Client: The target is a hydrogenase maturation protease from Betaproteobacteria: MVAARILCIGNRFVGGDDFGPRVYDTLAGMERPADVEIVDGGLAGLNLLRFLEDGRPVVFVDAVSGFASIGEITVIDGDTVARQTNGSFGHEAGLPFLLSVLPAVVDNPPPRIRLVGCEGGASDGAVLDAARLSLQLALEAG

The starting design is a 90-residue minibinder: PSEEEKNATKLAQLEPAVVIFKEKLAKVEEEWKRRGKKGDPKKFEEDKKEIEDLFKKFEEEKLEMNAEEFRLFGKEIAMKIFAMIEEFIN

Structure prediction before any mutation:
């Protein structure tokens, strides 16, 4: 039974949009509780709904813009992400939009949602830190 | 909760979501124009009209819809907007 999920968002093949995929790969190589599911979520869209309908906490991992200094890891509440409606289209398209309409498209109340973000390019150390932080947040919620 | 409570809850969730859908569609159109109207402009206008017709259908039918119908309606609009983003923006 899944206790929490970590959903990594991004395009693995685009520099500057591979933060989530790099964190996914790092998490895949780490020891973790069997009830924490990690997901290579790709780009955000309705493909993610199946992970958001059972009420279990979710930690998204994605590149961000306008939240922190370059290279910095930050944690952003899901409601704050949902209110980010400025046109940042492309590689992060859809996550703020998806979260903003989530109550209307799922049967159950939306889960607790947080985002672990990195501004700009991330070092290997930052990717490892984000993987550890994402797991910590998932375990604290679960 | 009762079916009536489920329907009322979903309507209360979908009404604000329709506002968000309208705002998002407008921003998609703004970005499409900013990027030089890539793709087929006739298809863009047809896709936009389909969504606008769904907005009109919601206003006409919302008091007759149940919770499942609201959810499927919300999913349909969201799907169409994501498809437009993929085709005309990404």
């Amino acid at each position: 039974m899944v206790a929490a999920r970590i959903l990594c968002i991004g395009n693995r093949f685009v520099g500057g949009d591979d933060f989530g995929p790099r964190v996914y790969d790092t998490l895949a190589g780490m020891e973790r509780p069997a009830d924490v599911e990690i997901v290579d979520g790709g780009l955000a869209g309705l493909n993610l709904l199946r992970f958001l309908e059972d009420g279990r906490p979710v930690v998204f991992v994605d590149a961000v813009s306008g939240f922190a200094s370059i290279g910095e890891i930050t944690v952003i509440d899901g409601d704050t992400v949902a209110r980010q409606t400025n046109g940042s289209f492309g590689h992060e398209a859809g996550l703020p939009f998806l979260l903003s309409v989530l109550p209307a498209v799922v049967d159950n109340p939306p889960p607790r949602i947080r985002l672990v973000g990195c501004e700009g390019g991330a070092s290997d150390g930052a990717v490892l830190d984000a993987a550890r932080l994402s797991l910590q947040l998932a375990l604290e919620a679960g | 909760p009762s079916e009536e409570e489920k329907n009322a809850t979903k309507l209360a969730q979908l009404e604000p979501a329709v506002v968000i859908f309208k705002e998002k569609l407008a921003k998609v159109e703004e970005e499409w124009k900013r990027r030089g109207k890539k793709g087929d402009p006739k298809k863009f206008e047809e896709d936009k009209k389909e969504i606008e017709d769904l907005f009109k259908k919601f206003e006409e039918e919302k008091l007759e819809m149940n919770a499942e119908e609201f959810r499927l309606f919300g999913k349909e609009i969201a799907m169409k907007i994501f498809a437009m983003i993929e085709e005309f923006i990404n």

Where do they meet?

Consultant: The structures and binding effects here are all computed predictions, not measurements. Binder helices 1 and 3 cover a largely hydrophobic target patch that includes L46, L49, F97, L98, V101 and V105. At its edge, binder K10 hydrogen-bonds to the backbone of target P103 and V106, while binder R71 and K75 form salt bridges with target D107 and E53, respectively.

Client: What does F70L, in binder helix 3, do?

Consultant: It ranks better than the start and becomes the running best. The phenylalanine only grazes target A104, and the leucine has no lasting target contact, but binder Q13 now rests against A104. The smaller side chain may help indirectly, by letting nearby residues settle.

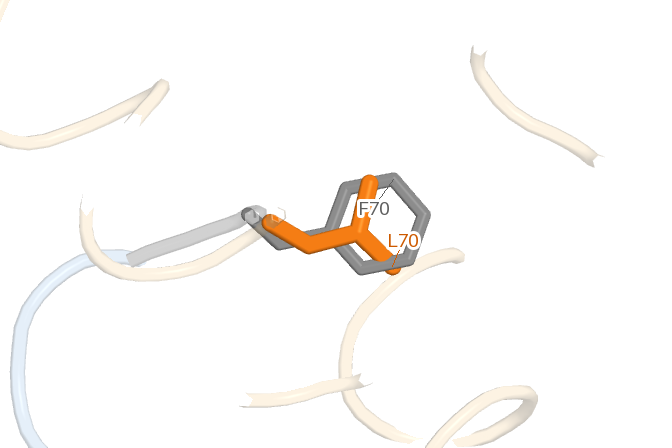
Binder mutation F70L, with the old side chain gray and the new one orange; target residues, blue in close-ups, are too distant to appear here. Here and below, any dashes link polar atoms that lie close in one sampled model; a bond that most other predictions lack is treated as absent in the text.

Client: And Q13I, in helix 1?

Consultant: That is expected to reduce affinity, so Q13 stays. Isoleucine touches target P103 and A104 just as glutamine does, but binder K10 and L14 lose their packing against A104. Its branched shape may fit less easily between those neighbours.

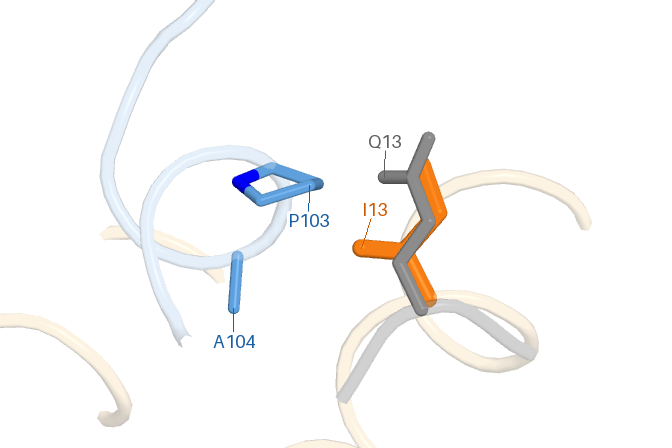
Binder mutation Q13I beside target P103 and A104.

Client: How does G74K, in helix 3, fare?

Consultant: It scores far below the running best. Glycine just brushes target V105, whereas lysine hydrogen-bonds to the backbone of target A104. The binder shifts and picks up other contacts, but its K10 loses hold of target P103, A104 and V106. There is probably too little room here for a long side chain.

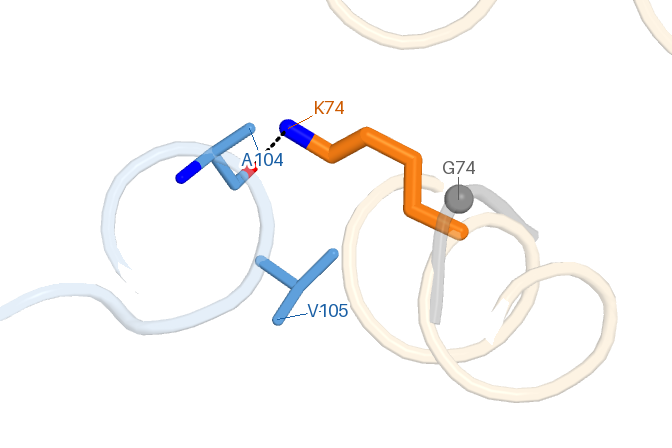
Binder mutation G74K near target A104 and V105, with the old binder overlaid on the new pose.

Client: What about I81E, further along that helix?

Consultant: It is predicted to destabilize the complex and is dropped. Glutamate keeps isoleucine's contact with target F97, but the binder repositions: among other changes, its I20 leaves F97 and its A17 leaves target V101. A charge is likely costly against this nonpolar surface.

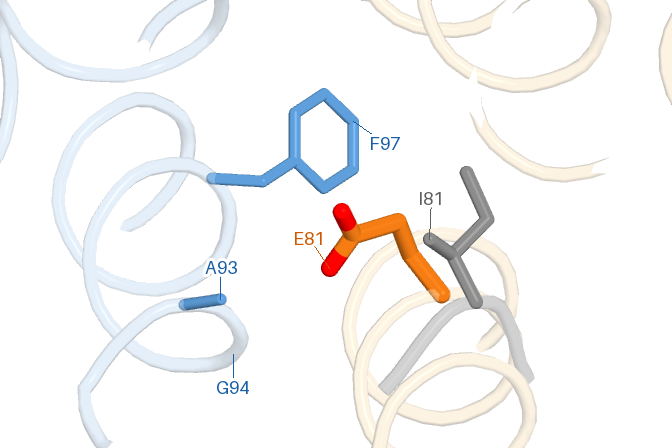
Binder mutation I81E near target A93, G94 and F97, with the old binder overlaid on the new pose.

Client: What happens with K24Y, in helix 1?

Consultant: This variant ranks worse. Like lysine, tyrosine lies against target F97 and hydrogen-bonds to the backbone of target A93, and it also reaches target F89. The contacts do not explain the decline, and lysine is retained.

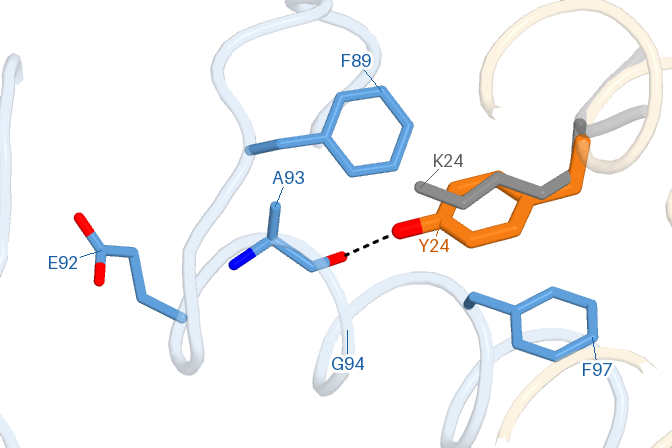
Binder mutation K24Y with target F89, A93 and F97.

Client: And K27E, a charge reversal on the same helix?

Consultant: It is predicted to be beneficial and joins F70L in the running best. Lysine's hydrogen bond to the backbone of target T85 gives way to glutamate packing against target F89, and binder Q13 gains a hydrogen bond to target N108. No new salt bridge to the target appears, so the benefit may come from these adjustments in fit.

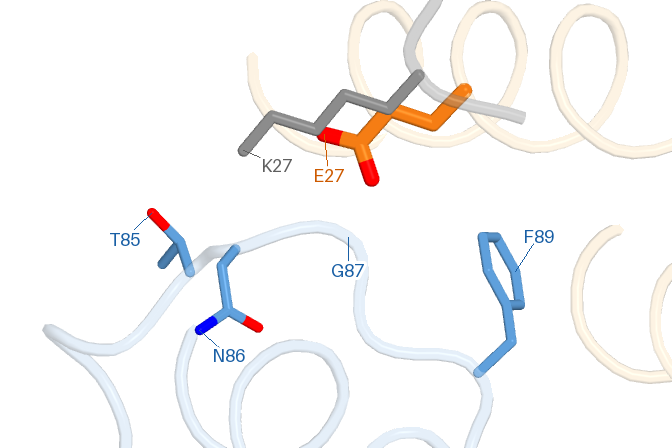
Binder mutation K27E with target T85, N86, G87 and F89.

Client: What is the effect of F82Y, in helix 3?

Consultant: It is expected to reduce affinity sharply. Phenylalanine nestles among target L46, F97 and L98. Tyrosine keeps only L98 of these and adds target G94, while binder I20 loses target S100. A buried hydroxyl needs space and a hydrogen-bond partner, which this pocket seems not to offer. F82 stays.

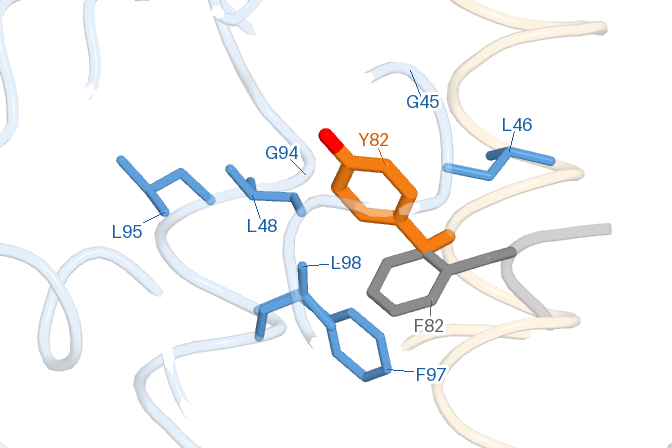
Binder mutation F82Y among target L46, G94, F97 and L98.

Client: Back in helix 1, how does K24H compare?

Consultant: It ranks far worse than the running best. Lysine at this stage touches target F89 and F97, as does histidine, but binder I89 loses its contact with target F89. A shorter, mostly uncharged ring may be a poor substitute for a flexible, charged chain.

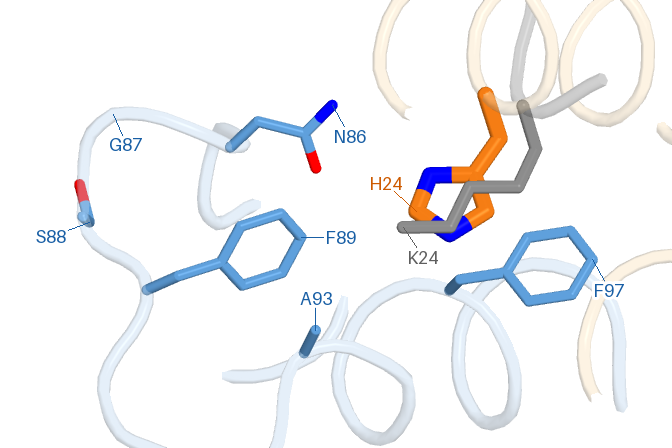
Binder mutation K24H with target F89, A93 and F97.

Client: And K24M?

Consultant: Methionine is predicted to be strongly deleterious, although it preserves the contacts with target F89 and F97. Since tyrosine, histidine and methionine all fall short, lysine's positive charge may matter, but no salt bridge to the target confirms that. The binder keeps K24.

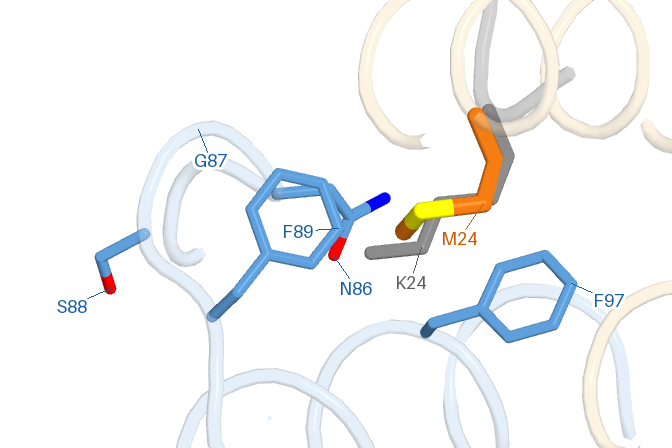
Binder mutation K24M with target S88, F89 and F97.

Client: What does A83E do in helix 3?

Consultant: It is predicted to destabilize the complex greatly and is discarded. Neither residue has a persistent target contact. Binder R71 gains a hydrogen bond to the backbone of target V105, but binder F82 loses target L46 and binder V28 loses target F89. The harm looks indirect, perhaps from putting a charge beside the hydrophobic patch.

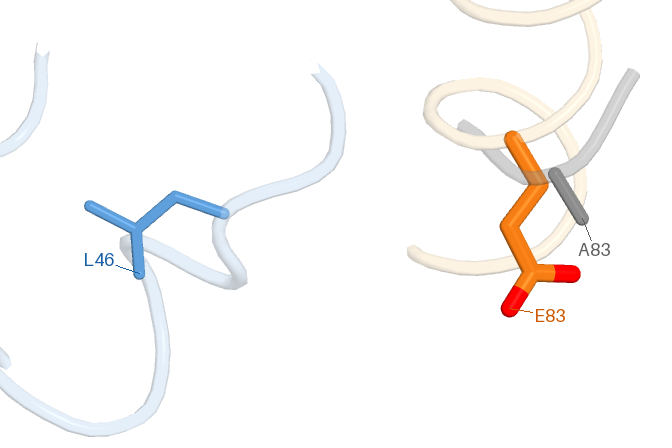
Binder mutation A83E near target L46.

Client: How about I81A, on that same helix?

Consultant: It is predicted to be neutral, so I81 remains. Alanine still touches target F97, and binder I85 now meets that ring too, possibly making up for the lost bulk. Taken with I81E, this suggests the position tolerates shrinking better than a negative charge.

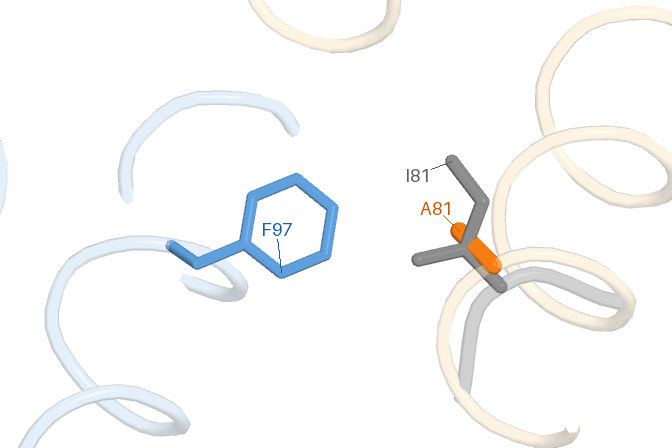
Binder mutation I81A beside target F97.

Client: And A78L, a turn earlier?

Consultant: This mutation is expected to enhance affinity, and it is carried forward with F70L and K27E. Alanine makes no consistent contact, whereas leucine reaches target F97 and V105. It probably fills a gap over the hydrophobic patch, burying more nonpolar surface without displacing other contacts.

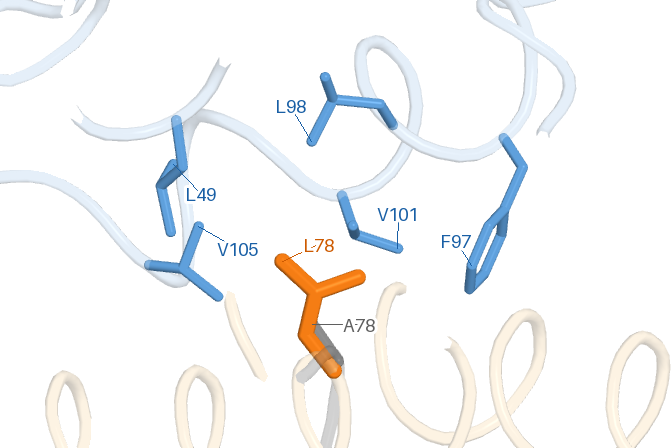
Binder mutation A78L among target L49, F97, L98, V101 and V105.

Client: What comes of F21P, in helix 1?

Consultant: It scores far below the new running best. Phenylalanine spans target F97 and V101, but proline holds only V101. Binder P16 gains contacts, while binder K10 loses its backbone hydrogen bonds to the target. Proline removes the aromatic ring and lacks the amide hydrogen a helix uses, so it may also distort helix 1.

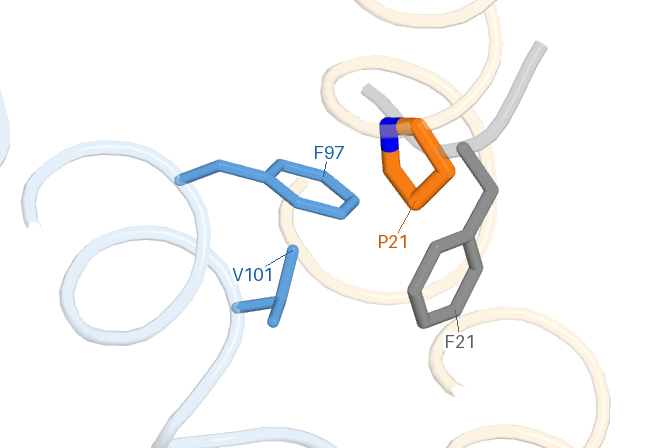
Binder mutation F21P with target F97 and V101.

Client: What about K10R, earlier in that helix?

Consultant: It ranks worse, and K10 is kept. Arginine retains the hydrogen bonds to the backbone of target P103 and V106 and adds one to A104. However, binder Q13 loses its bond to target N108, and binder L14 loses target A104. The larger charged group may cost its neighbours more than it contributes.

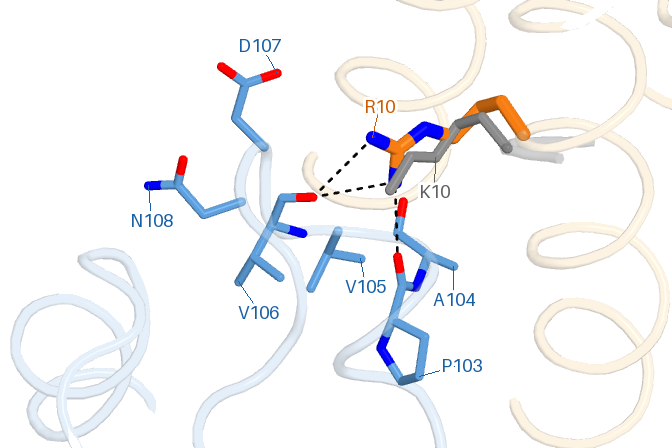
Binder mutation K10R with target P103, A104, V106 and N108.

Client: And N90Q, at the binder's C-terminus?

Consultant: Predicted affinity is essentially unchanged, so the mutation is not adopted. Neither amide side chain engages the target steadily from this loop position, which fits that result.

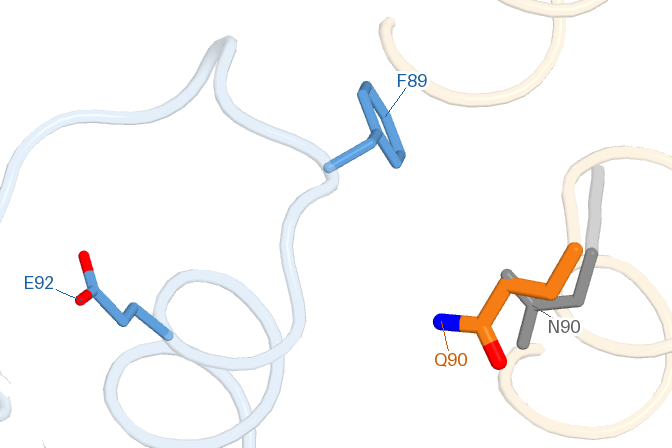
Binder mutation N90Q near target F89 and E92.

Client: How does L14I, in helix 1, compare?

Consultant: It ranks about level with the running best, which keeps L14. Both isomers rest against target A104, and either shape appears adequate for that small nonpolar contact.

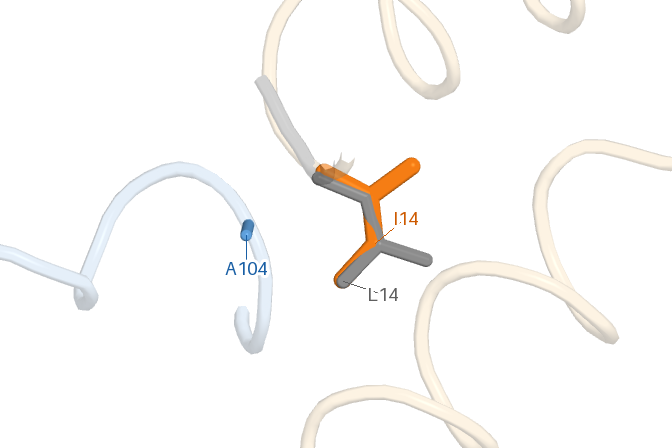
Binder mutation L14I beside target A104.

Client: What does A17L do, one turn along?

Consultant: It is predicted to be highly deleterious. Alanine sits against target V101, and leucine also reaches target A104. Helix 3 gains some packing, but binder Q13 loses target P103 and binder I20 loses target S100. Extra bulk where the fit is already close may wedge part of helix 1 away.

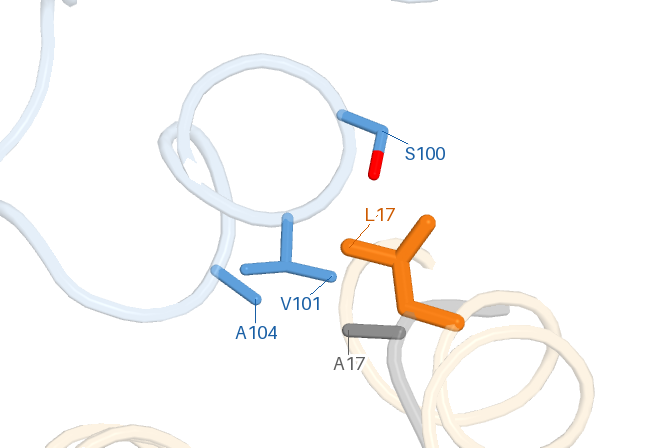
Binder mutation A17L with target S100, V101 and A104.

Client: Which design is best overall?

Consultant: F70L+K27E+A78L, which ranks far better than the start and has a confidently predicted interface. Its sequence is: PSEEEKNATKLAQLEPAVVIFKEKLAEVEEEWKRRGKKGDPKKFEEDKKEIEDLFKKFEEEKLEMNAEELRLFGKEILMKIFAMIEEFIN

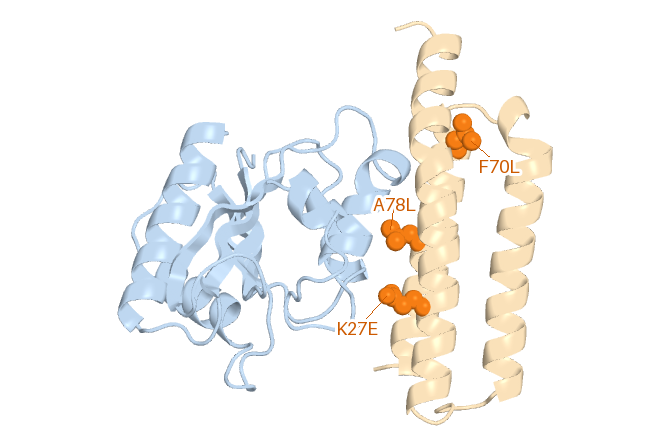
The whole final complex, with the target pale blue, the binder pale orange and the side chains of F70L+K27E+A78L as orange spheres.

Client: So what does this target want from a binder?

Consultant: The predictions favor a closely fitted hydrophobic centre. Binder I20, F21, L78, I81 and F82 gather around target F97, and binder M79 covers target L46. Phenylalanine suits binder positions 21 and 82, and leucine beats alanine at 78, while 81 tolerates alanine and 14 accepts isoleucine. Positions 17 and 74 appear to need small residues.

Around the rim, the predictions favor binder K10 bonding to the backbone of target P103 and V106, and binder Q13 reaching target N108. Binder R71 and K75 keep their salt bridges to target D107 and E53, though no variant tests them. On the binder, lysine is preferred at 24, glutamate at 27 and leucine at 70, for less certain reasons.

They disfavor a hydroxyl at binder position 82, negative charge at 81 or 83, proline at 21, and added bulk that gains one contact while disturbing those of its neighbours.